The target is L-ectoine synthase from a Xanthomonadales bacterium.

Target sequence: MLFRTVNEIIGTDREYVGDGFKSRRLVTQDDGLPVSVHETTIAADLELRFCYREHSETVYCIQGSAKLENISSGEVHTISPGTLYSVGIGEEHVLRTVSLTRFLCIFDPPLAGDELAESRVVDES

Starting minibinder: EPFRLVGFMELRRRSSDAPIRIQVLYESASGRRVRVTAEFSDPADAERARELAGDPEAFEAHLAEVEREAARRR

Here is the predicted structure of the unmutated complex.
């Protein structure tokens, strides 16, 4: 049995803190489950364009509001607490947040938790 | 060994001229993952980087060119 809380992973290497978002890696590939699970918080007033080439993603909105656009179809959906959406492998989409949002994100197959990070500022001021 | 693009994210703040951030995740055949985060002031440079993300060598060449241009302006 796996048992883990968000509180025990905040501030550890299971939490990625970016500019405008946080990803709390509750389940990663190394945990040996068929999926990975993340709690993601995204600040208001952001536009995030995503594409995952090797994983499908299912997302459940816990808090906040946003708009979701599927690039290929042009469809736009309103996201609010209780909304679930799923994007397949290679489906490019745009999330535009209105408020601070919180999501539960599930990836199939699971994301690894041990990537090497490289930060690079290529055009500054 | 060659890297392949697993995914990308492009992030921008909707209400400001803040830099555009592109994050790419690459993976080798052995399962080693590398996440590269790059920031761009010019939206055209960010768009080009996104277009090149599937070609790691071209992506790096583009980053290096933007860095060189920024250095000349300093």

Nothing here is measured in a lab: every structure and every outcome is a computed prediction.

## Step 1: E10D+V34F

Versus the baseline, the best design so far, the E10D+V34F binder is predicted to be much weaker. In the starting design, Glu10 in the binder's first strand makes a backbone hydrogen bond with target Arg49, and Val34 in its third strand grazes target Leu116 and Glu118. The variant cannot be placed reliably on the target. Aspartate favors strands less than glutamate, and phenylalanine adds bulk, so either could be responsible.

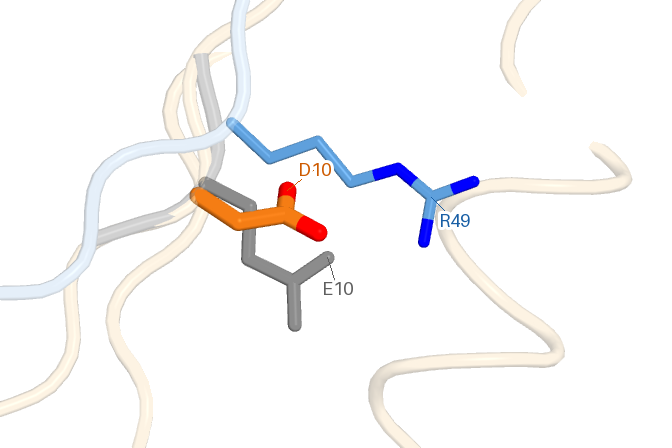
E10D beside target Arg49, with the old side chain gray, the new one orange and the target blue. Here and below, any dashes link polar atoms that lie close in one sampled model; only those that persist from model to model count as bonds in the text.

## Step 2: L25I+R33F+E60M

In this model, L25I+R33F+E60M appears to leave the binder worse at binding. Leu25, in the second strand, rests against target Glu115, a contact isoleucine does not hold. In the third strand, Phe33 meets target Ala112 but loses Arg33's backbone bond to target Leu116. In the second helix, uncharged Met60 gives up Glu60's salt bridge with target Arg120. The cost cannot be divided among these losses.

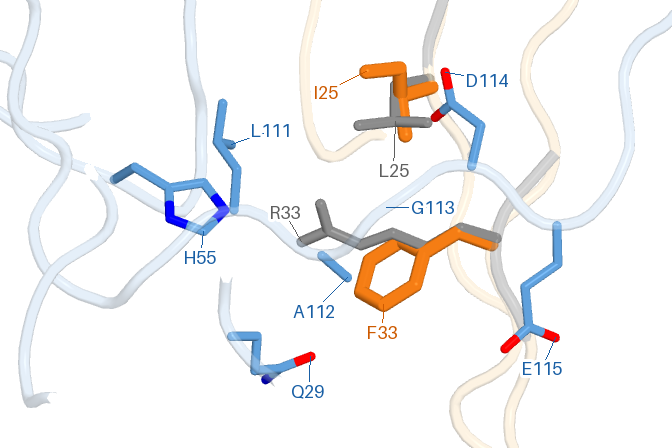
R33F and L25I near target Ala112, Asp114 and Glu115.

## Step 3: E10Y+R21K+R33A

If E10Y+R21K+R33A is introduced, the predicted verdict is impairment. Tyr10 keeps the backbone bond to target Arg49 and also leans against it. Lys21, in the second strand, preserves the salt bridge to target Asp19, and Ala33 keeps the backbone bond to target Leu116. With these interactions intact, the contacts do not explain the decline.

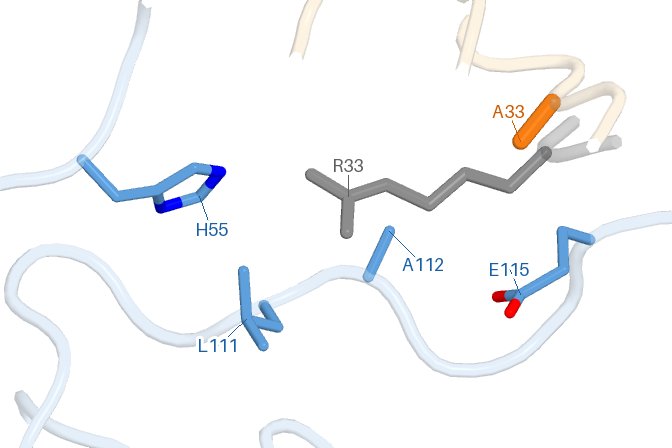
R33A near target His55, Ala112 and Glu115.

## Step 4: L5V+M9F

As for L5V+M9F, the binder is expected to end up binding far worse. Both positions lie in the first strand. Val5 sits more firmly against target Arg53 than leucine does. Met9 nestles against target Phe21 and Phe50, and Phe9 reaches Leu48 as well. A rigid ring may suit this hydrophobic patch less than flexible methionine, although neither mutation is tested alone.

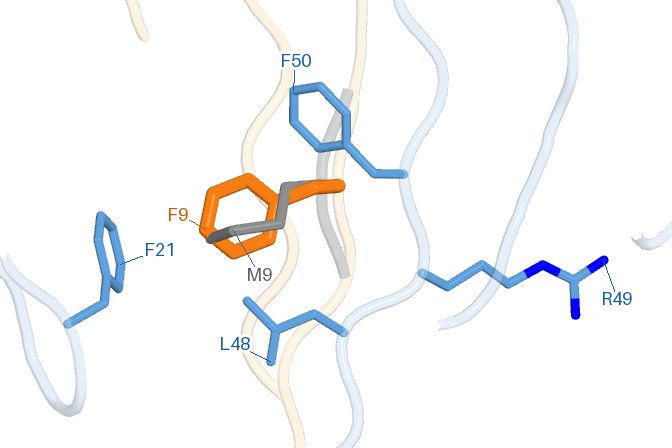
M9F among target Phe21, Leu48 and Phe50.

## Step 5: R12Y+T37D

The binder with R12Y+T37D underperforms the baseline in the prediction. In the first strand, Tyr12 keeps arginine's contacts with target Glu47 and adds a hydrogen bond. In the third, Asp37 loses Thr37's backbone bonds to target Glu118 and Arg120, and binder Arg33 loses its bond to target Leu116. Beta-branched threonine favors strands, so aspartate plausibly loosens the pairing with the target's tail.

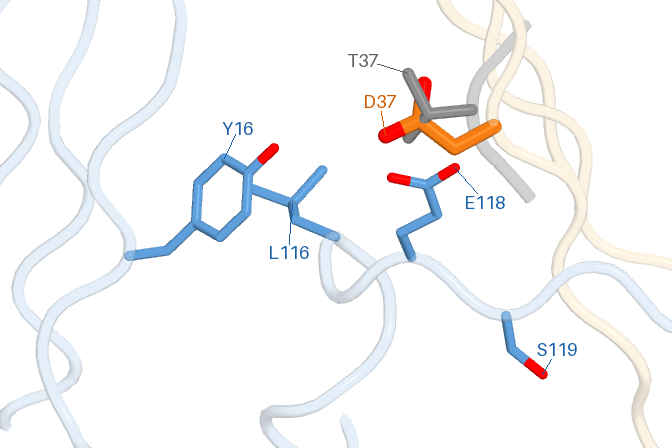
T37D near target Tyr16, Glu118 and Ser119.

## Step 6: V6A

Versus the baseline, V6A is probably the weaker binder in this model. Position 6, in the first strand, keeps its backbone bond to target Arg53, but alanine no longer reaches target Glu54. This single mutation suggests that valine's branched side chain matters, through that contact, its preference for strands, or both.

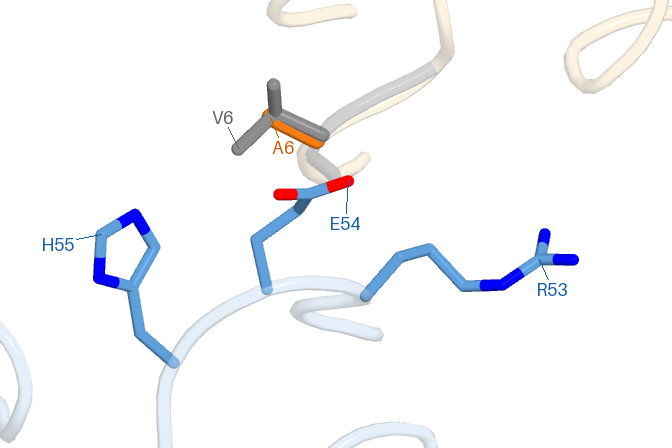
V6A beside target Arg53 and Glu54.

## Step 7: R50Y+E67M

In the model, R50Y+E67M appears to weaken binding. Binder Arg50, in the first helix, lies against the like-charged target Arg49. Tyrosine removes that repulsion and hydrogen-bonds to target Arg49 and Glu92. Met67, in the second helix, still touches target Val122 but loses Glu67's salt bridge to target Arg120. Binder Arg33, Arg35 and Thr37 also lose backbone bonds to the tail, which may outweigh the local gains.

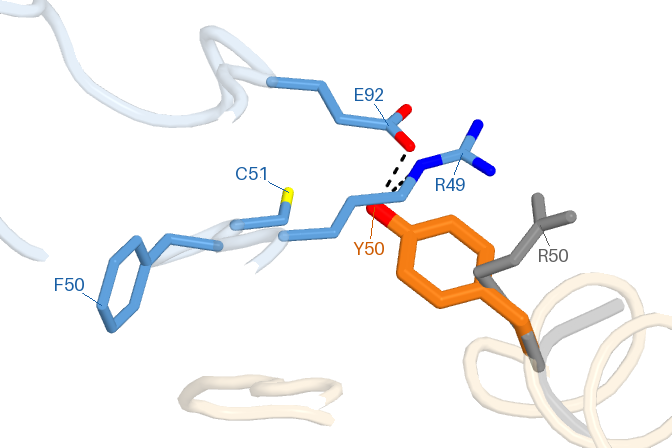
R50Y near target Arg49 and Glu92.

## Step 8: E67I

If E67I is introduced, the predicted verdict is essentially no change. Isoleucine leaves target Arg120 and Val122 and only brushes Glu124. The binder shifts, its Arg33 trading the backbone bond to target Leu116 for a salt bridge with target Asp114. Glu67's salt bridge therefore seems dispensable, at least when the interface can rearrange.

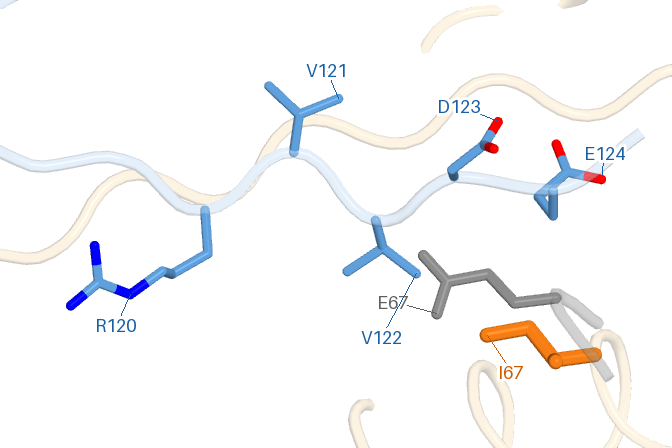
E67I along the target's tail, from Arg120 to Glu124.

## Step 9: R73F

As for R73F, the binder is predicted to bind about as well as before. Arg73, at the end of the second helix, forms a salt bridge with target Asp123, whereas phenylalanine finds no lasting partner. An ion pair between mobile chain ends probably contributes little.

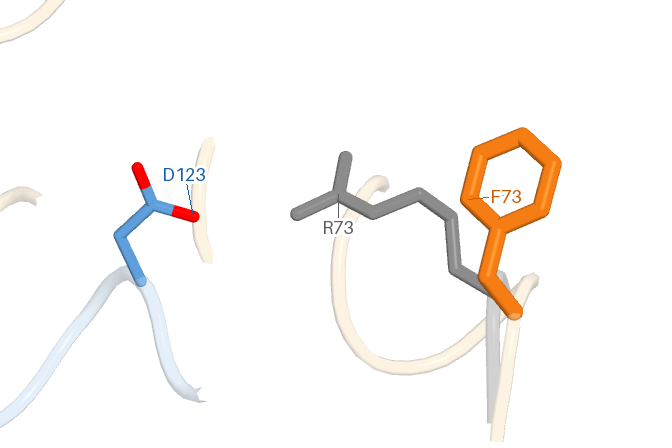
R73F near target Asp123.

## Step 10: V6G+F40Y+E60D

The binder with V6G+F40Y+E60D falls short of the modelled baseline. Gly6 keeps the backbone bond to target Arg53 but loses contact with target Glu54, as alanine does. Tyr40, in the third strand, gives up phenylalanine's contact with target Val122, and binder Glu39 loses its backbone bond to target Arg120. Asp60 retains the salt bridge to that arginine. The result agrees with step 6 without isolating glycine's share.

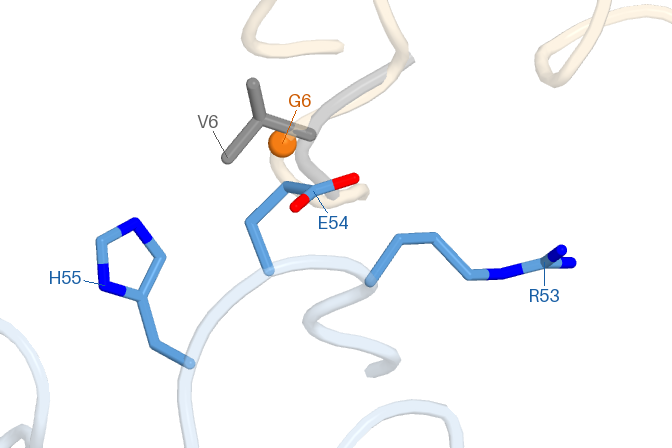
V6G beside target Arg53 and Glu54.

## Step 11: R50F

Versus the baseline, R50F is predicted to be the weaker binder. The ring lies against target Arg49 and Glu92, the like-charge pairing disappears, and binder Glu47 gains a salt bridge to target Arg49. These favorable-looking contacts do not explain the loss. Since tyrosine here also accompanies a decline, the position may simply suit arginine better than an aromatic ring.

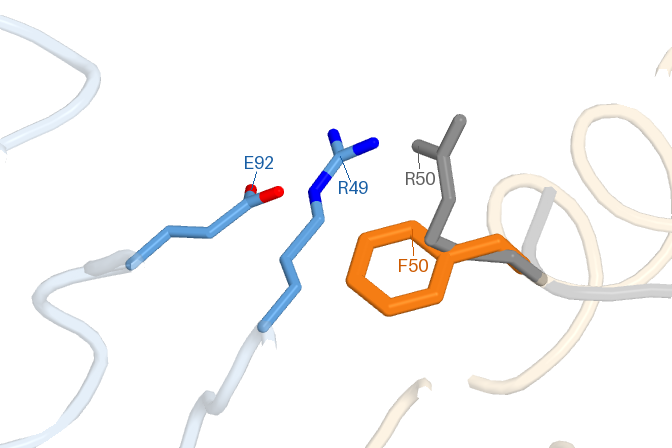
R50F near target Arg49 and Glu92.

## Step 12: R32Y

In this model, R32Y appears to leave binding no better or worse. Arg32, in the third strand, only skims target Leu116, and tyrosine makes no persistent contact. There is probably little to lose at so peripheral a position.

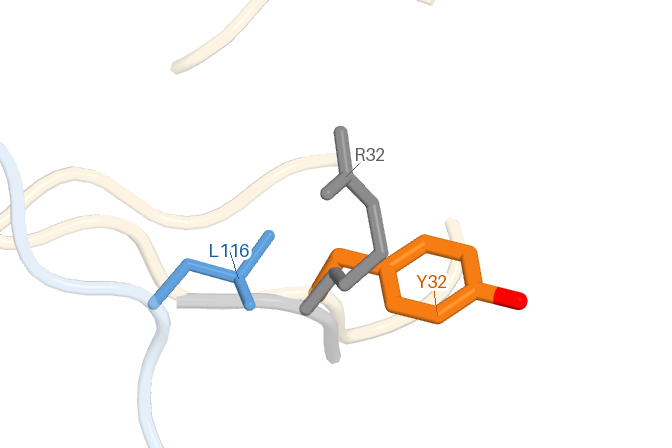
R32Y near target Leu116.

## Step 13: L5P+E60D+E67R

If L5P+E60D+E67R is introduced, predicted binding stays about the same. Pro5 settles against target Arg53, and Arg67 still touches target Val122. Binder positions 60 and 67 both lose their salt bridges to target Arg120, which now meets binder Val36 instead of Leu63. These bridges appear replaceable, unless proline offsets their loss. The starting design is still the baseline.

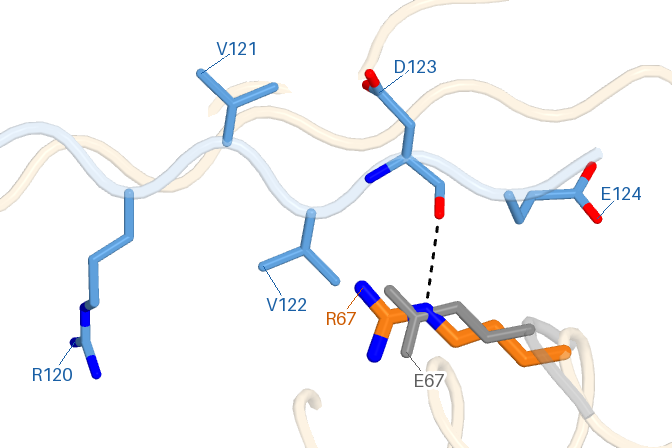
E67R near target Arg120 and Val122.

## Step 14: L11M+E39D

As for L11M+E39D, the binder is predicted to end up binding better. In the first strand, Leu11 touches target Phe21, Leu46 and Leu48, while methionine keeps Leu48 and reaches Asp19. In the third, Glu39 makes backbone bonds to target Arg120, Val122 and Asp123. Aspartate keeps only the Val122 bond and sits near the like-charged Asp123.

Elsewhere, binder Arg14 and Arg32 gain salt bridges to target Asp45 and Glu118, respectively, while the backbone bonds to target Leu116 disappear. The benefit may come from this rearrangement, and neither mutation can be credited alone. Both enter the baseline.

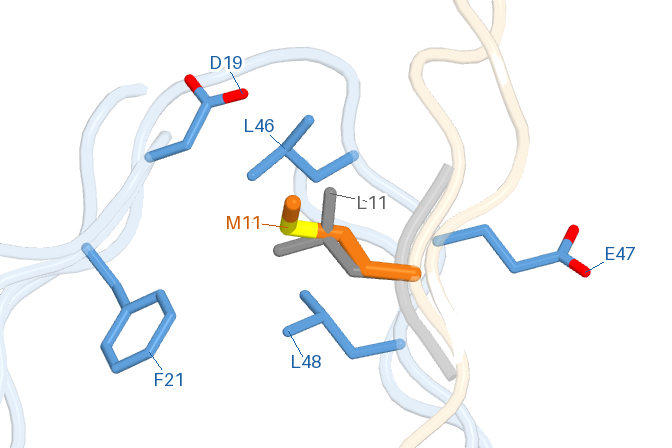
L11M among target Asp19, Phe21, Leu46 and Leu48.

## Step 15: E10D+R13M

The binder with E10D+R13M greatly underperforms the baseline in the prediction. Glu10 pairs with the backbone of target Arg49, and Arg13, further along the first strand, forms a salt bridge with target Asp19 and touches target Leu46. As in step 1, no reliable placement emerges. The shared E10D is the natural suspect, though methionine also removes a charge.

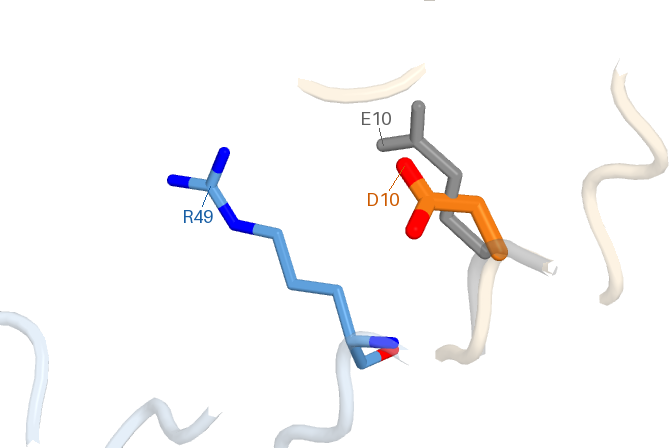
E10D beside target Arg49.

## Step 16: L25N

Versus the baseline, L25N is predicted to be the stronger binder. By now Leu25 merely grazes target Ala117. Asparagine makes no lasting contact, and binder Arg35 loses a hydrogen bond to target Ser119, so the contacts do not account for the gain. A small polar residue may suit this spot beside the acidic tail better than leucine or isoleucine. L25N is carried forward.

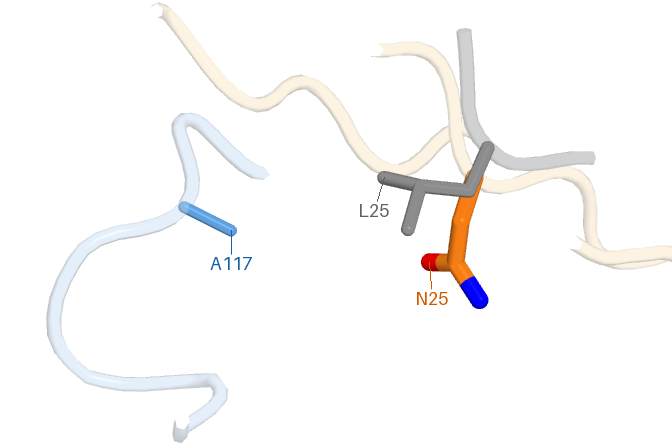
L25N near target Ala117.

## Step 17: V34K

In this model, V34K appears to leave the binder worse at binding. Val34 now rests against target Glu118. Lysine only brushes that residue and Leu116, forming no salt bridge despite its opposite charge. New contacts from binder Ala38 and Phe40 to target Val122 do not compensate. Together with V34F, this suggests that the third strand prefers compact valine here.

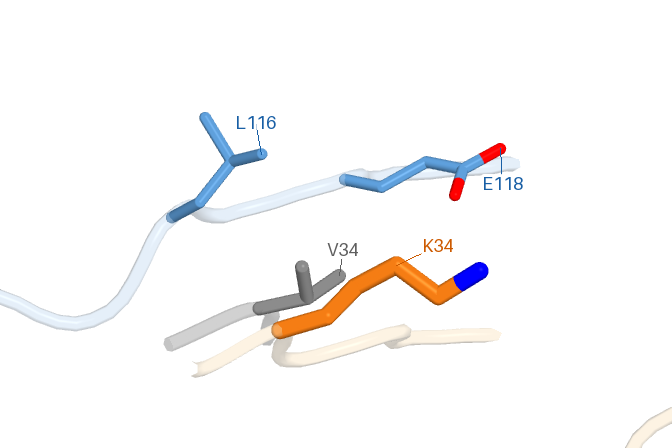
V34K near target Leu116 and Glu118.

## Step 18: M11L+Y26F+A64D

If M11L+Y26F+A64D is introduced, the predicted verdict is little change. Leu11 gives up target Asp19 and regains target Phe21 and Leu46. Position 26, in the second strand, stays clear of the target, while Asp64, in the second helix, gains a salt bridge to target Arg120 that alanine cannot make. Either leucine and methionine serve similarly or the effects cancel. The baseline keeps Met11.

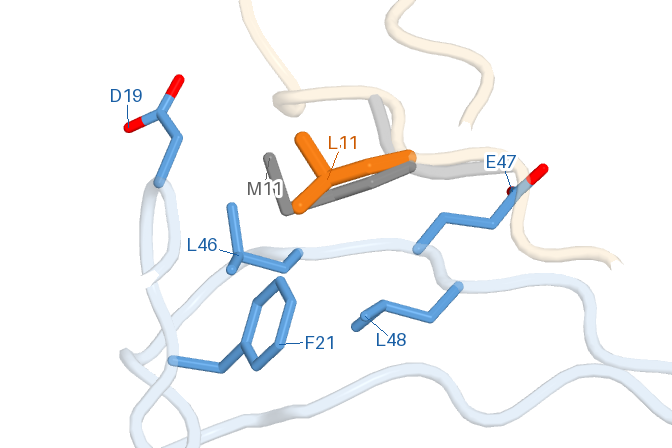
M11L among target Asp19, Phe21, Leu46 and Leu48.

## Step 19: G7Q+Y26F+E47A

As for G7Q+Y26F+E47A, the binder is expected to end up binding better. Gly7, in the first strand, hardly reaches target Cys51, whereas glutamine lies against target Tyr52 and is also a better strand former. Binder positions 26 and 47, the latter in the first helix, have no stable target contact before or after. Binder Glu67 gains contact with target Val122. Gln7 offers the most direct explanation, but it is not isolated. All three mutations are kept.

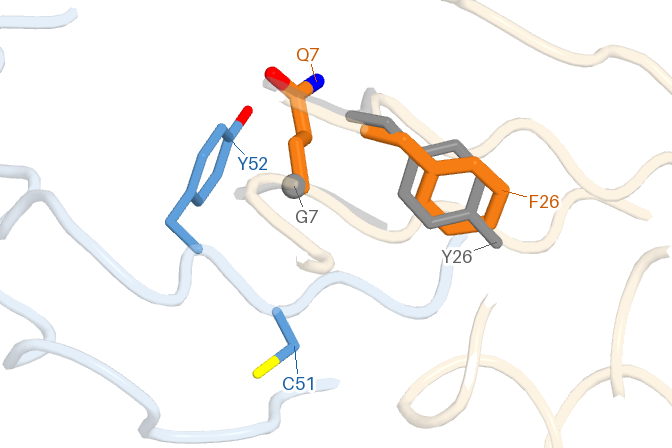
G7Q and Y26F, with target Cys51 and Tyr52.

## The final design

The best design overall carries G7Q+L11M+L25N+Y26F+E39D+E47A. Its interface is modelled with confidence, and it is predicted to bind far better than the start.

Final sequence: EPFRLVQFMEMRRRSSDAPIRIQVNFESASGRRVRVTADFSDPADAARARELAGDPEAFEAHLAEVEREAARRR

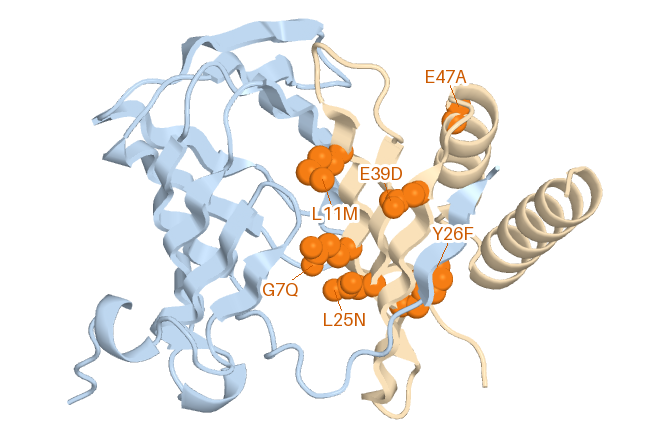
The final complex, with the target pale blue, the binder pale orange and the side chains that differ from the start as orange spheres.

## What this target wants

The predictions favor a binder that pairs backbone to backbone with the target along two stretches. The first runs from binder Val6 to Arg14, against target Arg53 to Asp45. It favors branched valine at position 6, flexible methionine at 9, glutamate at 10, and methionine or perhaps leucine at 11, with glutamine at 7 a likely asset. Binder Arg4 and Arg13 supply positive charge for target Glu54 and Asp19, and Arg14 and Ser15 hold target Asp45.

The second stretch, binder Arg35 to Asp39, pairs with target Glu118 to Val122. The preferred designs keep strand-forming Val34 and Thr37, with Arg33 and Arg35 facing target Asp114. Nearby, polar asparagine is favored over leucine at binder position 25. The salt bridges from the second helix seem negotiable.

The predictions argue against shrinking binder Val6, putting an aromatic ring at binder position 50, or placing lysine at 34. Aspartate at 10 or 37 and phenylalanine at 9 or 34 are also suspect, though seen only in combinations. Against this target, an added side-chain contact is a poor guide to predicted binding, and preserving well-formed strands appears to be the safer principle.